Q: What surface does this nanobody cover on its target, an Imm-5-like domain-containing protein?

A: It covers two helical stretches and the loop between them, a patch rich in charged side chains with hydrophobic spots among them. All structures and binding effects here are computed, and only experiments could confirm them.

Q: Here is the target sequence: MSDRTTSKPKRKPKVNRDTEPGWRYHRLFAVKAAQEAGRVLAIFEKEHPEDDRPRVAIEAIQAWGDGVRTLGMVEVRRLALDAHAAAREAKTDAARFAARAAGQAVAVWHVPTHAMAVPMYVCKARHALTPKMKGKRTSVD

And here is the starting nanobody, our first baseline: DVQLVESGGGLVQPGGSLRLSCAASESNFILNRMAWYRQGPGEQRELVAVIISDGSTNYADSVKGRFTISRDNAKNMVYLLMSNLRPEDTAVYYCNRSRLGPWGQGTQVTVSS

Both are numbered sequentially, without an antibody numbering scheme. What happens when the binder takes S56D and S98H?

A: It is predicted to bind more weakly. In CDR2, D56 gains a salt bridge to target K46. In CDR3, H98 keeps serine's contacts with target D52 and R55 and its hydrogen bond to E59, and also reaches V56. These added contacts don't explain the loss.

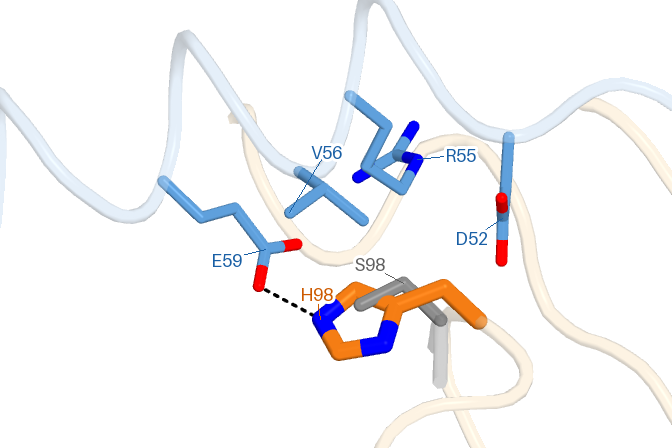
S98H beside target D52, R55, V56 and E59, with the old side chain gray, the new one orange and target residues blue. The close-ups each come from a single predicted structure, whose polar contacts are dashed; the text goes by what most predictions agree on, which may be fewer bonds.

Q: What about R33G with L100S?

A: Predicted binding is far weaker, with no reliable pose. In the baseline, CDR1's R33 lies against target E45 and R55 and hydrogen-bonds to the P49 backbone, while CDR3's L100 covers target V56 and E59. Glycine and serine probably leave both patches bare.

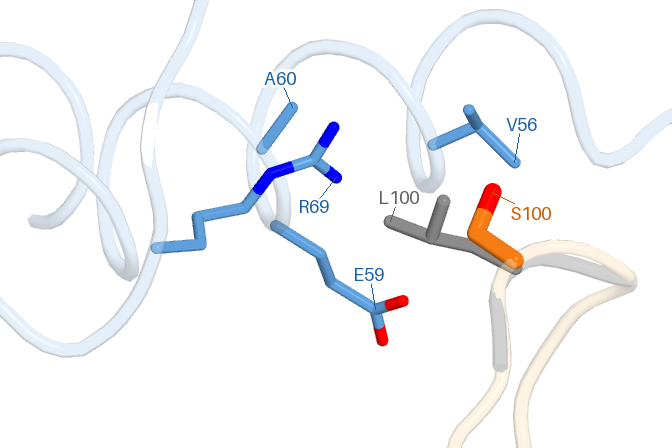
L100S overlaid on the earlier pose, near target V56, E59, A60 and R69.

Q: And I30R with L100Q?

A: This pair is predicted to bind more weakly. CDR1's I30 makes a backbone hydrogen bond to target R55, whereas R30 holds no lasting contact, perhaps because like charges repel. Binder Q100 still meets target V56 but loses E59.

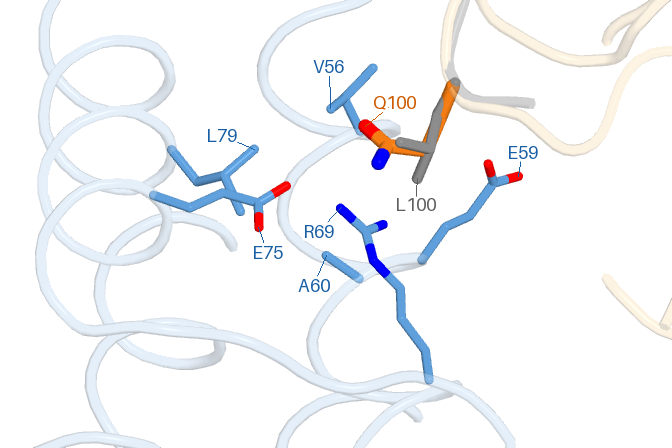
L100Q with target V56, E59, A60, R69, E75 and L79.

Q: How do I52P and S98P fare?

A: The variant is predicted to bind far more weakly, and its placement is uncertain. CDR2's I52 normally rests against target E45, and binder S98 hydrogen-bonds to target E59. Proline has no hydroxyl and constrains the backbone, so it may distort either loop.

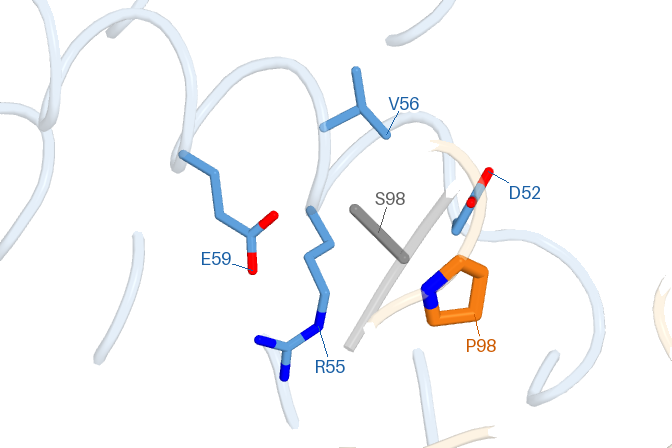
S98P overlaid on the earlier pose, near target D52, R55, V56 and E59.

Q: What do F29V and R99T do?

A: They weaken predicted binding and leave the pose in doubt. CDR1's F29 lies over target G38, where the lack of a side chain leaves room for a ring. CDR3's R99 touches target V56 and holds D52 by a salt bridge and a backbone hydrogen bond. Valine has less reach, and threonine cannot form that bridge.

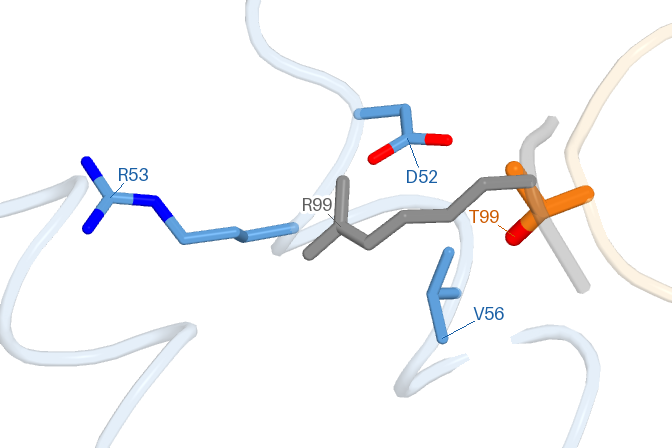
R99T beside target D52, R53 and V56.

Q: Suppose the binder takes I30K and S98F.

A: Much weaker binding is predicted, without a dependable pose. Lysine brings positive charge to where I30 bonds with target R55. Phenylalanine removes the hydroxyl S98 offers target E59 and may crowd D52 and R55.

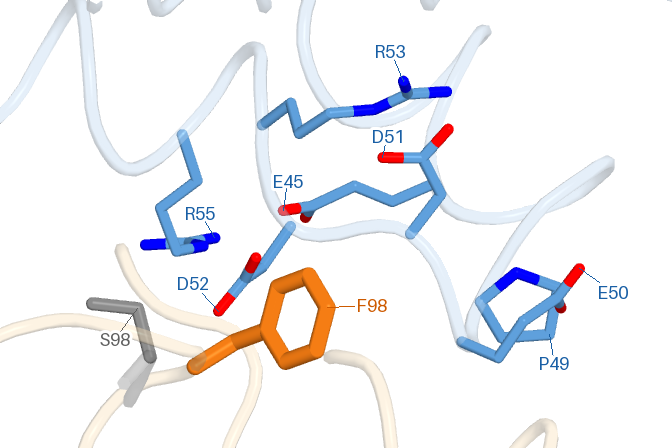
S98F overlaid on the earlier pose, among target E45, P49, E50, D51, D52, R53 and R55.

Q: What comes of F29E, N32Q and R99H?

A: Together they are predicted to bind far more weakly, with no settled placement. Glutamate replaces the ring over target G38 with a charge, and mostly neutral histidine is a poor partner for target D52. CDR1's N32 only grazes target R55, so its mutation may matter less.

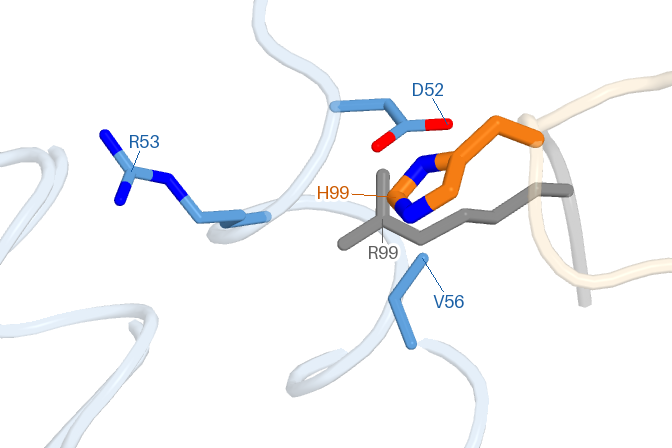
R99H beside target D52, R53 and V56.

Q: And R33V with R99K?

A: Predicted binding falls sharply, and the pose is unreliable. Valine cannot supply R33's hydrogen bond to target P49. Lysine keeps a positive charge for target D52, though without arginine's broad bonding group. This step cannot show whether lysine alone is tolerated.

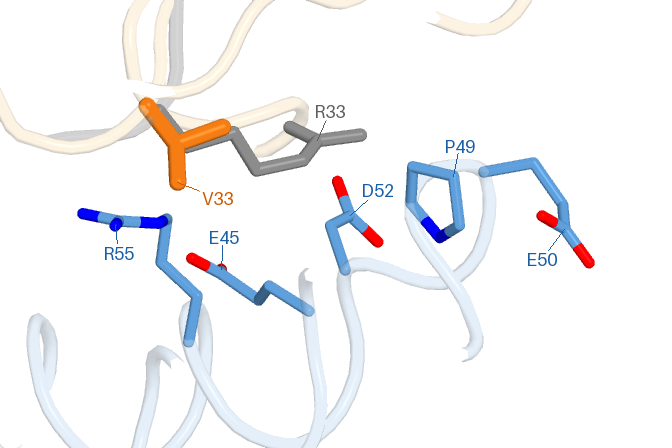
R33V overlaid on the earlier pose, near target E45, P49, E50, D52 and R55.

Q: What about F29Q and R33N?

A: This variant is predicted to bind much more weakly, with no trustworthy pose. Glutamine gives up the aromatic face over target G38. Asparagine can donate hydrogen bonds, but is probably too short to span target E45 and P49 as R33 does.

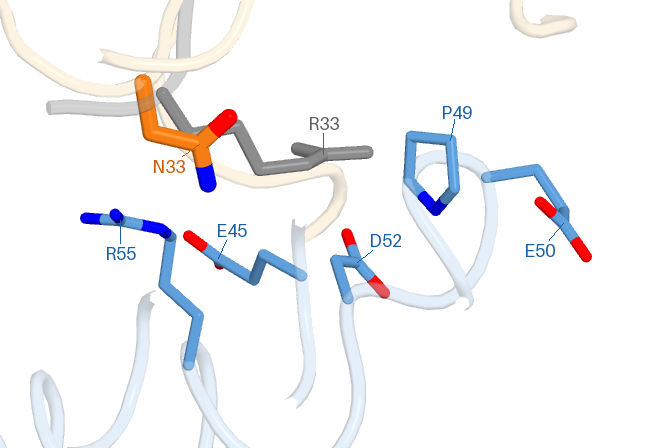
R33N overlaid on the earlier pose, near target E45, P49, E50, D52 and R55.

Q: How do F29W and I30F fare?

A: The pair is predicted to bind more tightly and becomes the baseline. Binder W29 still covers target G38 and extends to L41 and I58. Binder F30 keeps the backbone bond to target R55 and adds contact with E59 and Q62. The larger rings plausibly bury more surface, though their shares cannot be separated.

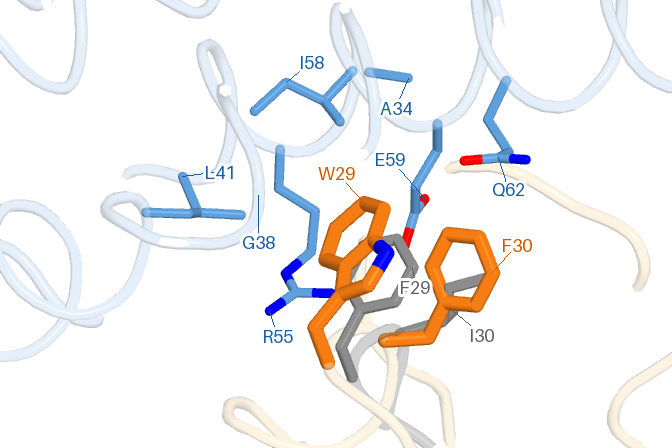
F29W and I30F with target A34, G38, L41, R55, I58, E59 and Q62.

Q: What follows from F30R and R33I?

A: Far weaker binding is predicted, and the pose is unresolved. Arginine replaces the ring against target Q62 with a positive charge near R55. Isoleucine lacks R33's charge beside target E45 and its bond to P49.

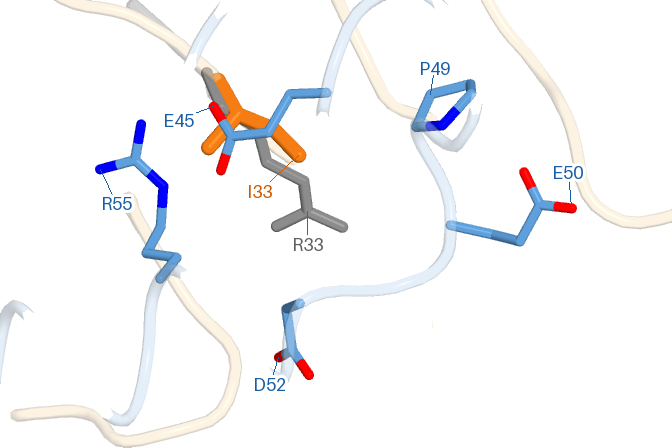
R33I overlaid on the earlier pose, near target E45, P49, E50, D52 and R55.

Q: And W29Y with R33Y?

A: They are predicted to bind far more weakly, with no clear placement. Tyrosine may cover less of target L41 and I58 than W29 does. But the similar phenylalanine holds a pose in the starting design, so losing R33's bond to target P49 seems the likelier cause.

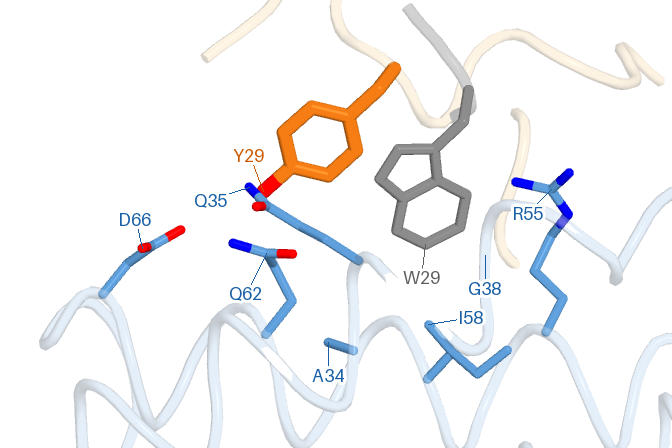
W29Y overlaid on the earlier pose, near target A34, Q35, G38, R55, I58, Q62 and D66.

Q: What do I52T and S56T do?

A: They tighten predicted binding, and both carry forward. Binder T52 stays against target E45, while T56 brushes target K46 and P49, where serine had no stable contact. Binder L100 also picks up target A60. Threonine may suit this polar edge, but such small shifts explain the gain only weakly.

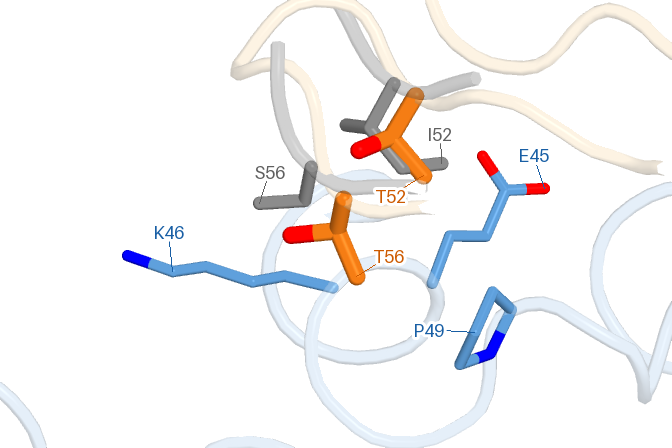
I52T and S56T beside target E45, K46 and P49.

Q: What about R33H, R97E and R99N?

A: The trio is predicted to bind far more weakly, and no pose is reliable. CDR3's R97 lies against target R55 and forms a salt bridge with E59, which glutamate would likely repel. The other mutations remove the arginines facing target E45 and D52.

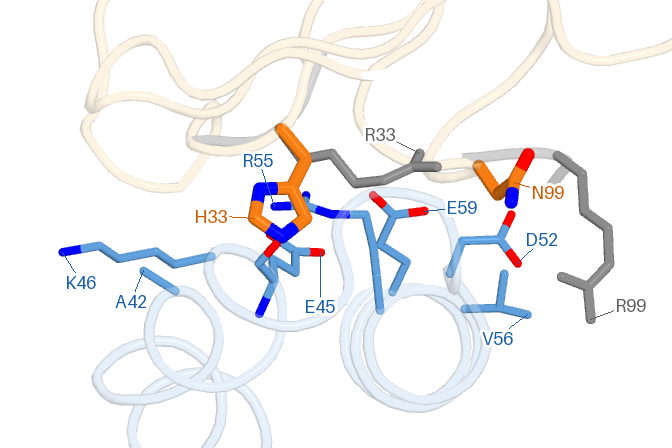
R99N and R33H overlaid on the earlier pose, near target A42, E45, K46, D52, R55, V56 and E59.

Q: And L31W, R33E and R97E?

A: Again predicted binding is much weaker and the placement doubtful. CDR1's L31 has no persistent target contact, so tryptophan's role is unclear. The glutamates put negative charge where arginines faced target E45 and E59, probably turning attraction into repulsion.

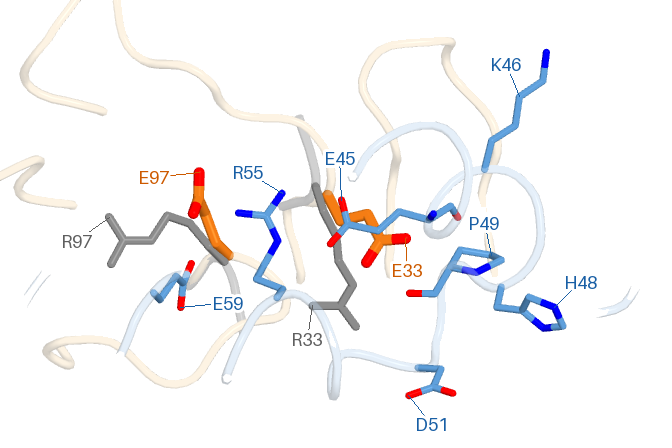
R33E and R97E overlaid on the earlier pose, near target E45, K46, H48, P49, D51, R55 and E59.

Q: How does F30L with S98P turn out?

A: It is predicted to bind far more weakly, without a credible pose. Leucine removes the ring against target Q62, though the similar isoleucine holds a pose at the start. Both steps containing S98P fare this way, so suspicion falls on proline disturbing CDR3 beside target D52 and R55.

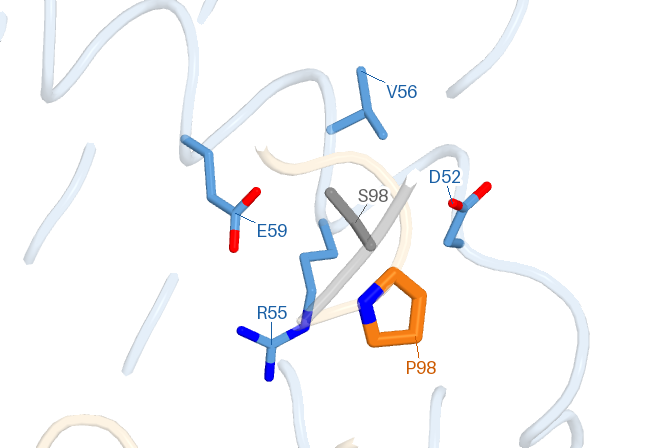
S98P overlaid on the earlier pose, beside target D52, R55, V56 and E59.

Q: What happens with N32D, N58F and L100V?

A: This variant is predicted to bind more tightly and becomes the baseline. In CDR2, F58 keeps asparagine's contact with target P49 and adds E50, and aromatic rings often sit well against proline. Binder D32 only skims target A42 and R55, no longer E45, while V100 keeps target V56 but loses E59 and A60.

Elsewhere, binder R97 comes off target R55, S98 loses its bond to target E59, and R99 leaves target V56. The new ring may outweigh these losses, but it is never tested alone.

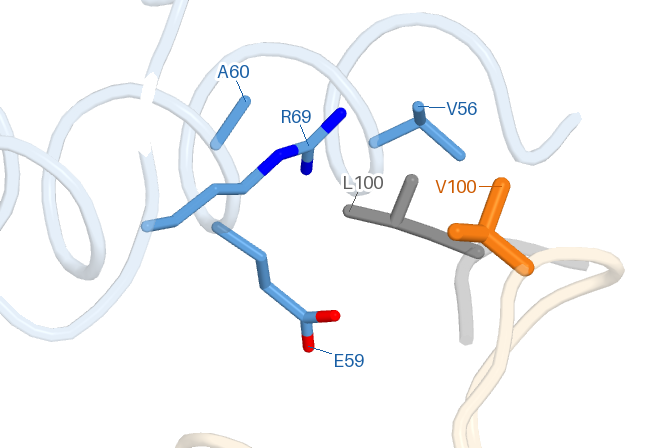
L100V with target V56, E59, A60 and R69.

Q: And D32N with T52I?

A: Predicted binding is about the same, so the baseline stays. Binder N32 grazes target A42 and R55 as aspartate does, and I52 adds target K46 and P49 to E45. Unless they cancel out, neither matters much here, hinting that their partner mutations drove the earlier gains.

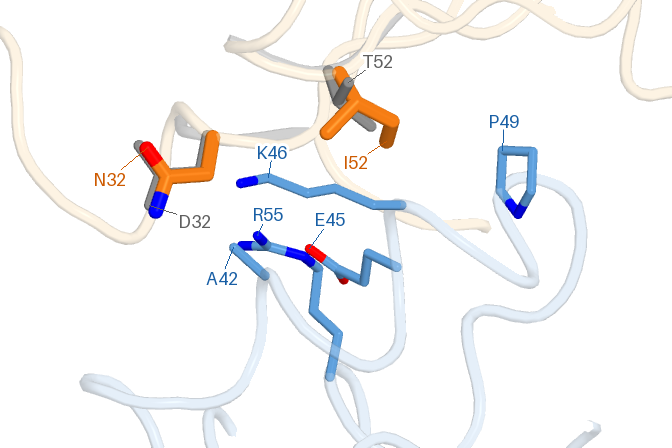
T52I and D32N with target A42, E45, K46, P49 and R55.

Q: Which design comes out best overall?

A: The one carrying F29W, I30F, N32D, I52T, S56T, N58F and L100V. It is predicted to bind far more tightly than the start, with a confidently modelled interface.

Its sequence is: DVQLVESGGGLVQPGGSLRLSCAASESNWFLDRMAWYRQGPGEQRELVAVITSDGTTFYADSVKGRFTISRDNAKNMVYLLMSNLRPEDTAVYYCNRSRVGPWGQGTQVTVSS

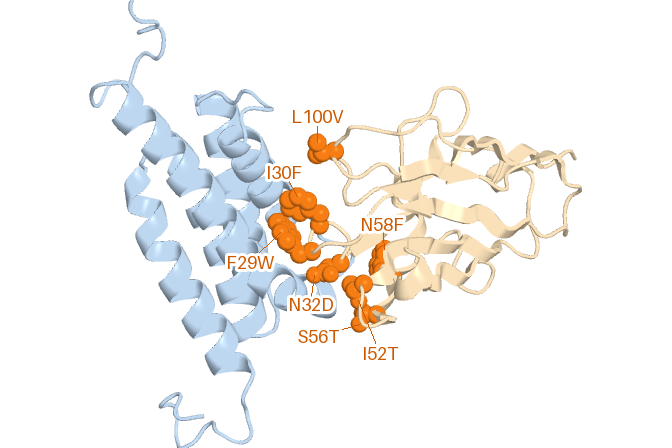
The final complex, with the target pale blue, the binder pale orange and side chains that differ from the start as orange spheres.

Q: So what does this target want from a binder?

A: The predictions favor arginines facing its acidic residues: binder R33 at target E45 and the P49 backbone, R97 at target E59 despite the like charge of nearby R55, and R99 at target D52. Binder D54 supplies the opposite pairing, with target K46.

Around these they favor aromatic rings: binder W29 over target G38, L41 and I58, F30 against target Q62 with its backbone bonded to R55, and F58 on target P49 and E50, alongside binder V50 and framework L47. They also favor a small serine at binder 98, threonine at binder 56 beside target K46, and a hydrophobic residue at binder 100 against target V56. Binder positions 32 and 52 appear to allow some choice.

The predictions argue against replacing those arginines, putting positive charge at binder 30, putting small or polar residues at 29, and placing proline or bulky rings at 98. Because every step combines mutations, each of these preferences is an inference.